Researcher: The starting design is an antibody Fv against a bacterial type III effector, possibly a single domain of it.

The target sequence is: MPITTFINKVKTNQSVSFDDTMHIINEHYQYTPTTFSNGLGDNSVTNAAGSNEGSCKIFAFAQLNQLDQQHTLNLFGDFYHQDVLNDPDGNDHQNIRNFMQYGWEGIQFSETNSLRLK

The starting design is: VH: QVQLQQSGPRLVRPSQTLSLTCAISGDSVTSKSAVWSWIRQSPSRGLEWLGRTFLRDKWLNDYAVSVKSRITVNPDTSRNQFTLQLNSVTPEDTALYYCARIPLLDADNTQPPEFYWGQGTLVTVSS VL: QSALTQPASVSGSPGQSITISCTGTSSDDVRMDFVNWYQQHPDKAPKVLLYEVSKRLSGVSSRFSGSKSGNTASLTISGLQAEDQADYHCSSSTSSNTYVFGGGTKLTVL

The two are predicted to dock like this:
Amino acid sequence: MPITTFINKVKTNQSVSFDDTMHIINEHYQYTPTTFSNGLGDNSVTNAAGSNEGSCKIFAFAQLNQLDQQHTLNLFGDFYHQDVLNDPDGNDHQNIRNFMQYGWEGIQFSETNSLRLK
Amino acid sequence: QVQLQQSGPRLVRPSQTLSLTCAISGDSVTSKSAVWSWIRQSPSRGLEWLGRTFLRDKWLNDYAVSVKSRITVNPDTSRNQFTLQLNSVTPEDTALYYCARIPLLDADNTQPPEFYWGQGTLVTVSS
Amino acid sequence: QSALTQPASVSGSPGQSITISCTGTSSDDVRMDFVNWYQQHPDKAPKVLLYEVSKRLSGVSSRFSGSKSGNTASLTISGLQAEDQADYHCSSSTSSNTYVFGGGTKLTVL
């Protein structure tokens, strides 16, 4: 599936799975593990390069394709729609929960080349 | 350490229901990181994934198209196990049946994926 | 016919390298970036060697390596040993949320 077709699907609020998102990113981009932080102030979390690669890929992909906060959350599929939304007091999926709260202002990559188009 | 122990009959007659059980130790059937699958193996078909069950906000199932009309995979949380029911069996259902933990991808806080297989149960479907 | 195609057999001599291929019908139908490789000795359950094409599980020899080009994944076994004689299976997920296995490859060490 072309990137533009997938992005249009996401921007029109059609459902995508986490596996669909990972597959599109892996097929079209060369990934380089990158350190990134998520959140603001005392609630910020740092993700070392090579950790939490699903979140790293999603935030890098969404940033490159200028997706807003909600469309970016939808890229996580059921991890967002079920695990996080149905358990608002949970302590799992911290990258999703922080991004819900702080949005793009909380996202900072150490390098700008986590994903490079093939 | 996770272990999967299978039990169930070795002989089933045509048109009956094949029922197998997979007992889990070292993990919970309700673990959100786990997906519980049934696979069978025969000389003519090789390995054939049949279906799975796993817990999100509710129990979900996926089934192979070839058996979807006849298969049910259910958790049993009180006994920490999951079951296979395959209805209306024929001799073509003769196979070595495995239960397995085959993980799905995870976005965050991931340990390396953990794969576990039961010991296998040879089921013969014959008159 | 499986959605993942493997050669029926491959052979090699001790010390050589061999490669087993696993080809999907299309990257949109079978997610080839998530290929797993299994080794199965006679009368044993399959054992996972590699996941996500090239990632080795703990305790798996570095003689086993994986790669992908287009819609073909490859398992390479270097320094072939007698105990490597086994069946090898590839597997992956599909776009319809199912799981599939390749037809399997019998490796003979001569």
């Amino acid at each position: 599936m072309p990137i533009t077709t997938f992005i249009n699907k996401v921007k029109t609020n059609q459902s995508v799975s986490f596996d669909d998102t990972m597959h599109i990113i892996n097929e079209h981009y060369q990934y380089t593990p990158t350190t990134f932080s998520n959140g603001l102030g005392d609630n910020s979390v740092t993700n070392a390069a090579g950790s939490n690669e699903g979140s790293c890929k999603i935030f890098a992909f969404a940033q490159l394709n200028q997706l807003d906060q909600q469309h970016t959350l939808n890229l996580f599929g059921d991890f967002y729609h079920q695990d996080v939304l149905n358990d608002p007091d949970g302590n799992d999926h911290q990258n999703i929960r922080n991004f819900m709260q702080y949005g793009w202002e909380g996202i900072q990559f150490s390098e700008t080349n986590s994903l490079r188009l093939k | 350490q996770v272990q999967l122990q299978q039990s169930g009959p070795r002989l089933v007659r045509p048109s009956q229901t094949l029922s197998l059980t997979c007992a889990i130790s070292g993990d919970s059937v309700t673990s959100k990181s786990a997906v519980w699958s049934w696979i069978r193996q025969s000389p003519s078909r090789g390995l054939e994934w049949l279906g799975r069950t796993f817990l999100r906000d509710k129990w979900l199932n996926d089934y192979a198209v070839s058996v979807k009309s006849r298969i049910t995979v259910n958790p049993d949380t009180s006994r920490n196990q999951f079951t296979l029911q395959l209805n209306s069996v024929t001799p073509e259902d003769t196979a070595l049946y495995y239960c397995a933990r085959i993980p799905l991808l995870d976005a965050d806080n991931t340990q390396p994926p953990e794969f576990y297989w039961g010991q296998g149960t040879l089921v013969t479907v014959s008159s | 016919q499986s959605a993942l195609t493997q050669p029926a057999s491959v052979s090699g001599s001790p010390g050589q390298s061999i490669t087993i291929s696993c080809t999907g019908t299309s990257s949109d139908d079978v997610r080839m970036d998530f290929v797993n490789w299994y080794q199965q000795h006679p009368d044993k359950a399959p054992k996972v060697l590699l996941y996500e094409v090239s990632k080795r599980l703990s305790g798996v020899s570095s003689r086993f390596s994986g790669s992908k080009s287009g819609n073909t994944a490859s398992l390479t076994i270097s320094g072939l040993q007698a105990e490597d004689q086994a069946d090898y299976h590839c597997s992956s997920s599909t776009s319809s949320n199912t799981y599939v296995f390749g037809g399997g490859t019998k490796l003979t060490v001569l």

How does it sit on the target?

Modeller: All structures and outcomes here come from a structure prediction model, with no experimental check. H: and L: mark the binder's heavy and light chains, target residues have no prefix, and numbering is sequential along each chain.

In CDR-H3, H:L105 lies against F18 and M22, while H:A107 nestles among F18, F76 and F79 and makes a backbone hydrogen bond with G54. H:D108 hydrogen-bonds to S55 and N95, and the H:N109 backbone to N52. From CDR-H2, H:D57 reaches Q82 and N86.

CDR-L1 meets a target helix. L:R31 forms salt bridges with D19 and D20, L:D33 hydrogen-bonds to H23 and N26, and L:F34 rests on M22 and H23. Elsewhere, L:K55 pairs with E53 and L:K68 with E27. Each candidate is compared with the parent sequence, meaning the best design so far.

Researcher: What happens with L:R31->T?

Modeller: It comes out far behind in the prediction. The arginine lies along D19 and H23 and pairs its charge with D19 and D20. With threonine, the binder has no reliable placement, plausibly because a short, neutral side chain cannot engage that acidic patch.

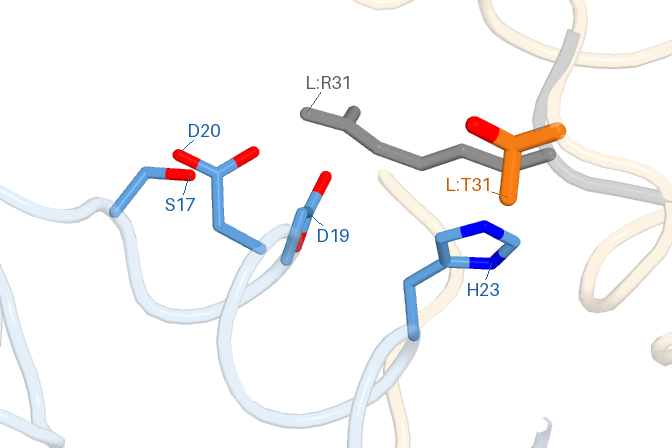
L:R31->T is overlaid on the parent's pose near D19, D20 and H23, with the old side chain gray, the new one orange and target residues blue. Dashes in these pictures mark polar contacts in a single prediction; some don't hold up in repeat predictions, and the text doesn't count them.

Researcher: And L:F34->Y, in the same loop?

Modeller: This candidate also falls far behind. Phenylalanine contacts M22 and H23, whereas the tyrosine version has no dependable pose to inspect. The added hydroxyl may be hard to accommodate against the helix.

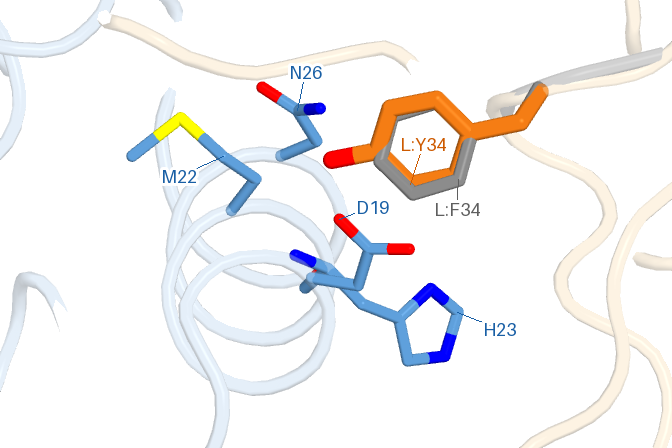
L:F34->Y is overlaid on the parent's pose beside D19, M22, H23 and N26.

Researcher: How does H:A107->S fare in CDR-H3?

Modeller: The prediction puts it far behind. Alanine's methyl group sits among F18, F76 and F79, and with serine the binder's position becomes uncertain. Burying a hydroxyl among aromatic rings probably costs it its water with little in return.

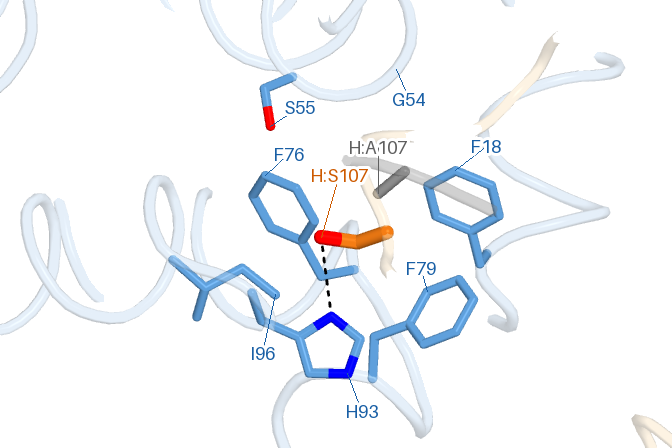
H:A107->S is shown with F18, G54, F76 and F79.

Researcher: What about H:L60->N in CDR-H2?

Modeller: It comes out ahead and joins the parent sequence. Leucine has no consistent contact with the target, and asparagine only grazes Q82, so the contacts do not really explain the gain.

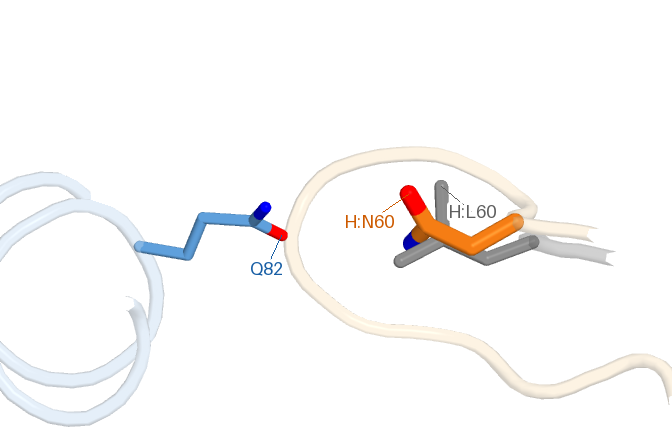
H:L60->N is shown beside Q82.

Researcher: Suppose L:R31->N and L:D33->I come together?

Modeller: The pair lands far behind. In the parent sequence, L:R31 forms a salt bridge with D20, and L:D33 hydrogen-bonds to H23 and N26, though it sits near the like-charged E27. The candidate has no settled pose. Isoleucine would remove that repulsion along with the side-chain hydrogen bonds, but this comparison cannot separate the two edits.

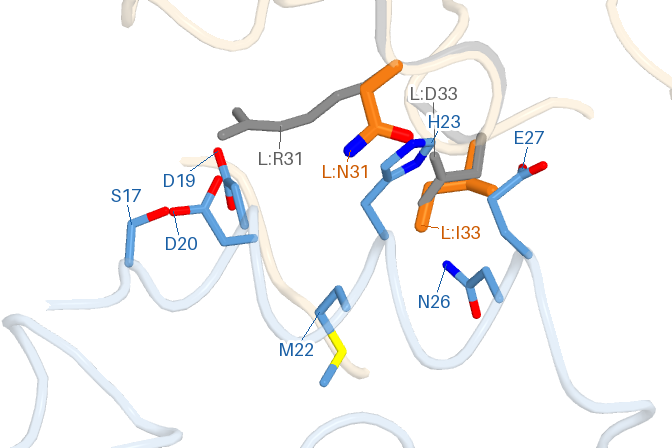
L:R31->N and L:D33->I are overlaid on the parent's pose near D20, H23, N26 and E27.

Researcher: What does L:R31->G do?

Modeller: It trails by a wide margin, with no trustworthy placement. Glycine has no side chain to replace arginine's packing against D19 and H23 or its pairing with D20, and it may also loosen the loop.

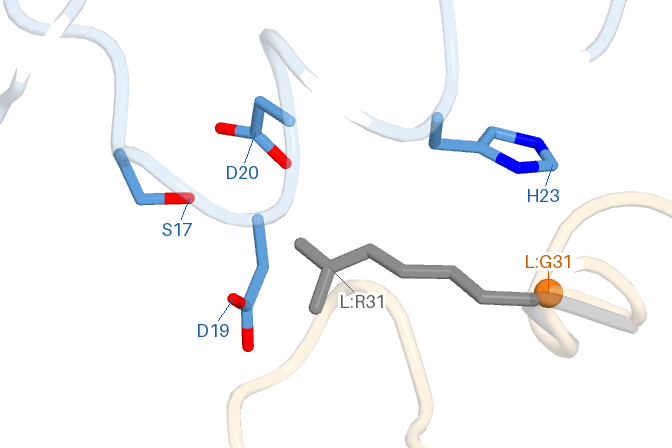
L:R31->G is overlaid on the parent's pose near D19, D20 and H23.

Researcher: And L:F34->H?

Modeller: That comes out far behind in the prediction. Phenylalanine rests on D19 and M22 in this parent sequence, but the candidate docks differently, with histidine touching and hydrogen-bonding to D83. The smaller, more polar ring seems unable to hold the original arrangement.

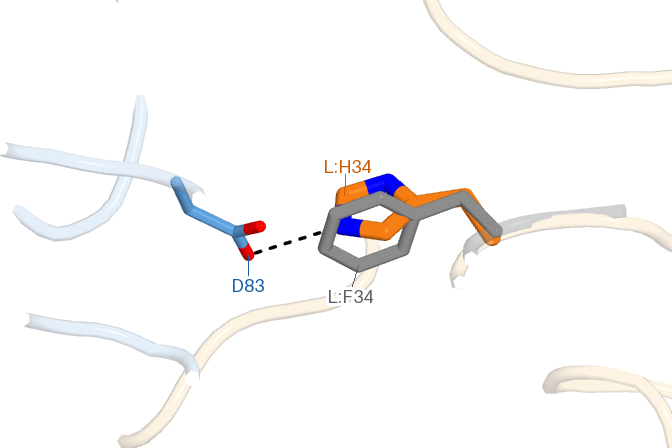
L:F34->H is shown near D83, with the parent binder laid onto the candidate's pose.

Researcher: How about H:R56->Y in CDR-H2?

Modeller: It drops far behind. Arginine lies against F79 and forms a salt bridge with D83, while tyrosine meets D92 in a shifted pose. Across the interface, L:R31 loses its packing with D19, and L:K68 its salt bridge with E27. That suggests the heavy-chain arginine helps position the whole binder.

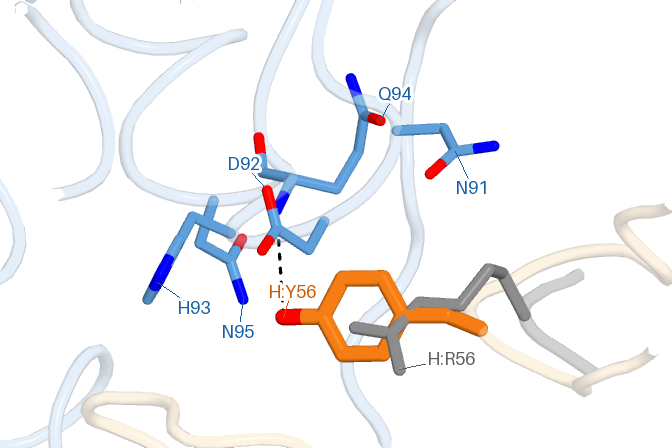
H:R56->Y is shown near D92, H93 and Q94, with the parent binder laid onto the candidate's pose.

Researcher: What does L:R31->N do alone?

Modeller: It finishes far behind, so the earlier pair's result cannot be pinned on L:D33->I. Arginine's contacts with D19, D20 and H23 again give way to an uncertain pose. Threonine, glycine and asparagine all lack its reach and positive charge, which is the likely common cause.

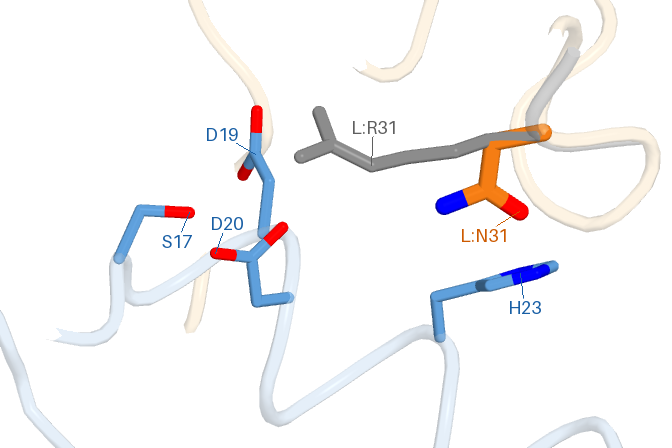
L:R31->N is overlaid on the parent's pose near S17, D19, D20 and H23.

Researcher: What about H:D57->S together with H:A107->P?

Modeller: This candidate comes out ahead, and both edits enter the parent sequence. Serine keeps aspartate's contacts with Q82 and N86 and adds a hydrogen bond to Q82. Proline retains alanine's backbone bonds with G54 and S55 and its packing against F18 and F76, while also pressing against G54 and F79. The H:N109 backbone bond to N52 is lost.

Proline's nonpolar ring may fill the aromatic pocket better and stiffen the loop, but neither edit can take the credit alone.

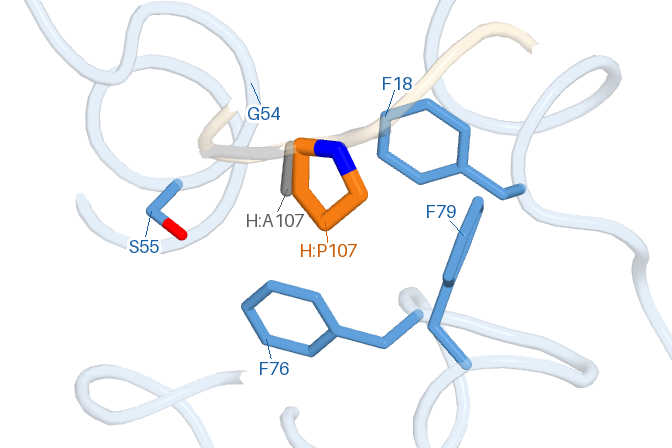
H:A107->P is shown with F18, G54, S55, F76 and F79.

Researcher: And H:P107->S with L:F34->H?

Modeller: Together they fall far behind. The binder adopts a different pose, in which serine still touches F76 and F79 but hydrogen-bonds to H93 instead of G54 and S55. Histidine bonds to D83, away from phenylalanine's place on D19 and M22. Each new residue also does poorly alone in an earlier parent sequence, so both may contribute.

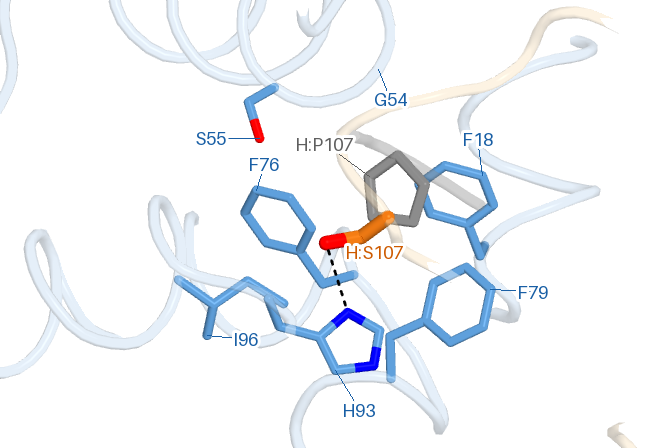
H:P107->S is shown with G54, S55, F76, F79 and H93.

Researcher: How does L:F34->Y fare in the current parent sequence?

Modeller: It comes out behind, though less severely than before. Tyrosine keeps the ring's contacts with D19 and M22 and adds a hydrogen bond to D19, while H:N60 gains one to Q82. These contacts do not account for the setback, although the hydroxyl may cost more to bury than its bond repays.

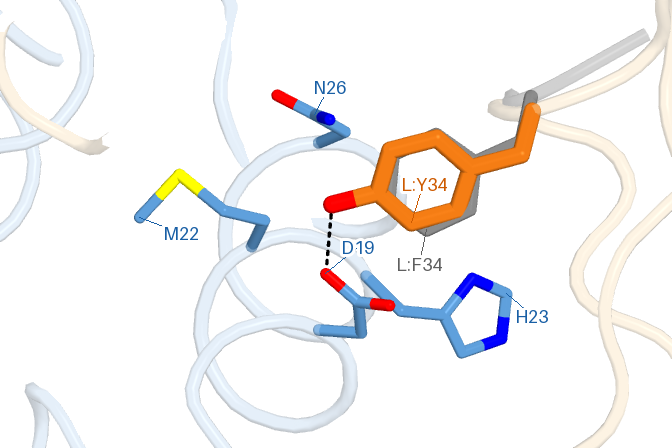
L:F34->Y is shown with D19, M22, H23 and N26.

Researcher: What happens with H:P107->T?

Modeller: The prediction places it far behind. Threonine touches F79 and hydrogen-bonds to H93, giving up proline's contacts with F18 and F76 and its backbone bonds with G54 and S55. Other contacts disappear too, including a salt bridge from L:R31 to D19. As with serine, a hydroxyl appears ill suited to this pocket.

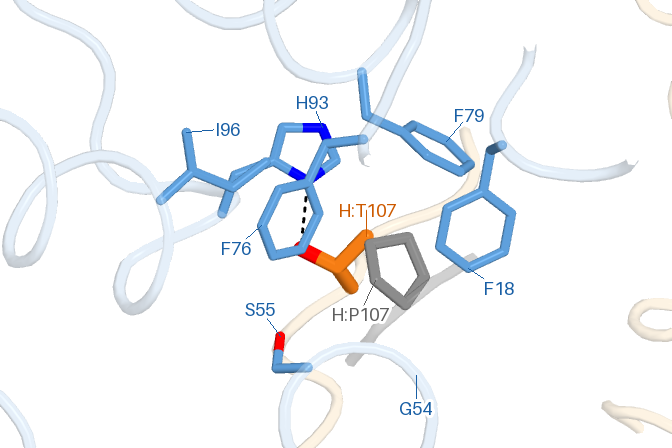
H:P107->T is shown with F18, G54, S55, F76, F79 and H93.

Researcher: And the neighbouring H:D106->Y?

Modeller: It comes out ahead in the prediction and is carried forward. Aspartate only lies against F79, whereas tyrosine also contacts H93 and hydrogen-bonds to it. An aromatic ring probably suits these ringed neighbours better than a carboxylate does.

The loop's other contacts adjust as well. H:L105 gains M22, H:P107 trades packing against G54 for H93, and H:N109 forms a backbone bond with N52, while H:L104 leaves F79.

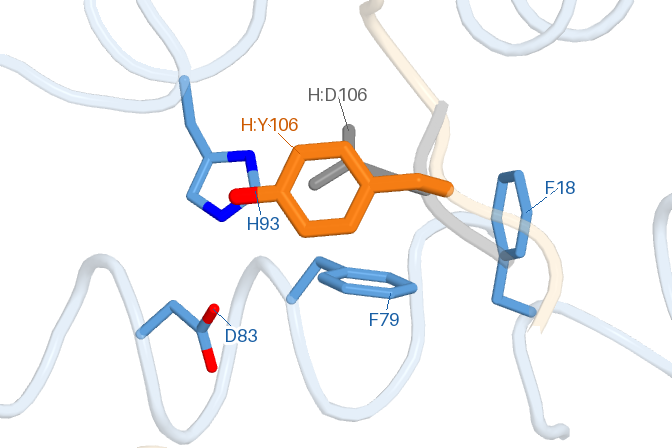
H:D106->Y is shown with F18, F79, D83 and H93.

Researcher: What does H:P107->R do?

Modeller: It ends up far behind. Proline fits among F18, F76, F79 and H93, but the arginine candidate cannot be placed reliably. A long, charged side chain is probably too large and too polar for that space.

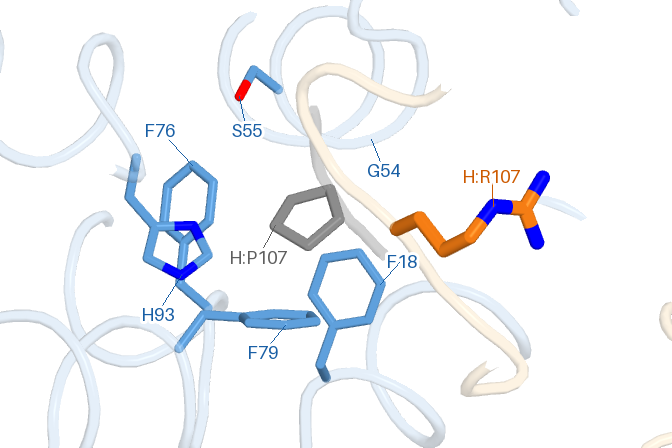
H:P107->R is shown with F18, F76, F79 and H93.

Researcher: Which design leads overall?

Modeller: The one carrying H:D57->S, H:L60->N, H:D106->Y and H:A107->P, with the light chain unchanged. It comes out far ahead of the start, and its interface is predicted with confidence.

Its sequence is: VH: QVQLQQSGPRLVRPSQTLSLTCAISGDSVTSKSAVWSWIRQSPSRGLEWLGRTFLRSKWNNDYAVSVKSRITVNPDTSRNQFTLQLNSVTPEDTALYYCARIPLLYPDNTQPPEFYWGQGTLVTVSS VL: QSALTQPASVSGSPGQSITISCTGTSSDDVRMDFVNWYQQHPDKAPKVLLYEVSKRLSGVSSRFSGSKSGNTASLTISGLQAEDQADYHCSSSTSSNTYVFGGGTKLTVL

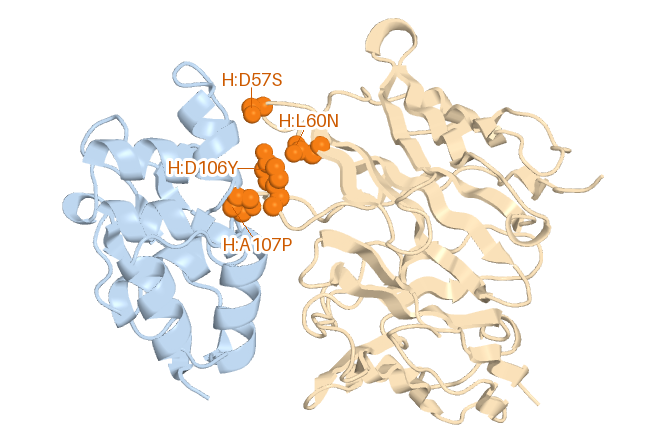
The whole final complex is shown with the target pale blue, the binder pale orange and side chains that differ from the start as orange spheres.

Researcher: What does this target want from a binder?

Modeller: The predictions favor a compact, nonpolar residue at H:107, proline or alanine, among F18, F76 and F79, with its backbone bonded to G54 and S55. Next to it, they prefer tyrosine to aspartate at H:106, against F79 and H93. They also favor arginine at L:31, by D19 and D20, arginine at H:56, by F79 and D83, and phenylalanine at L:34, against M22.

Serine at H:57 suits Q82 and N86, though its benefit is not isolated, and asparagine is preferred to leucine at H:60 for no clear reason. H:L105, H:D108, L:D33 and the salt bridges from H:K32 to D92 and L:K55 to E53 support the modelled interface, but none is varied alone.

The predictions argue against polar or charged side chains at H:107, neutral replacements for either arginine, and more polar rings at L:34, even when the replacement offers a new hydrogen bond.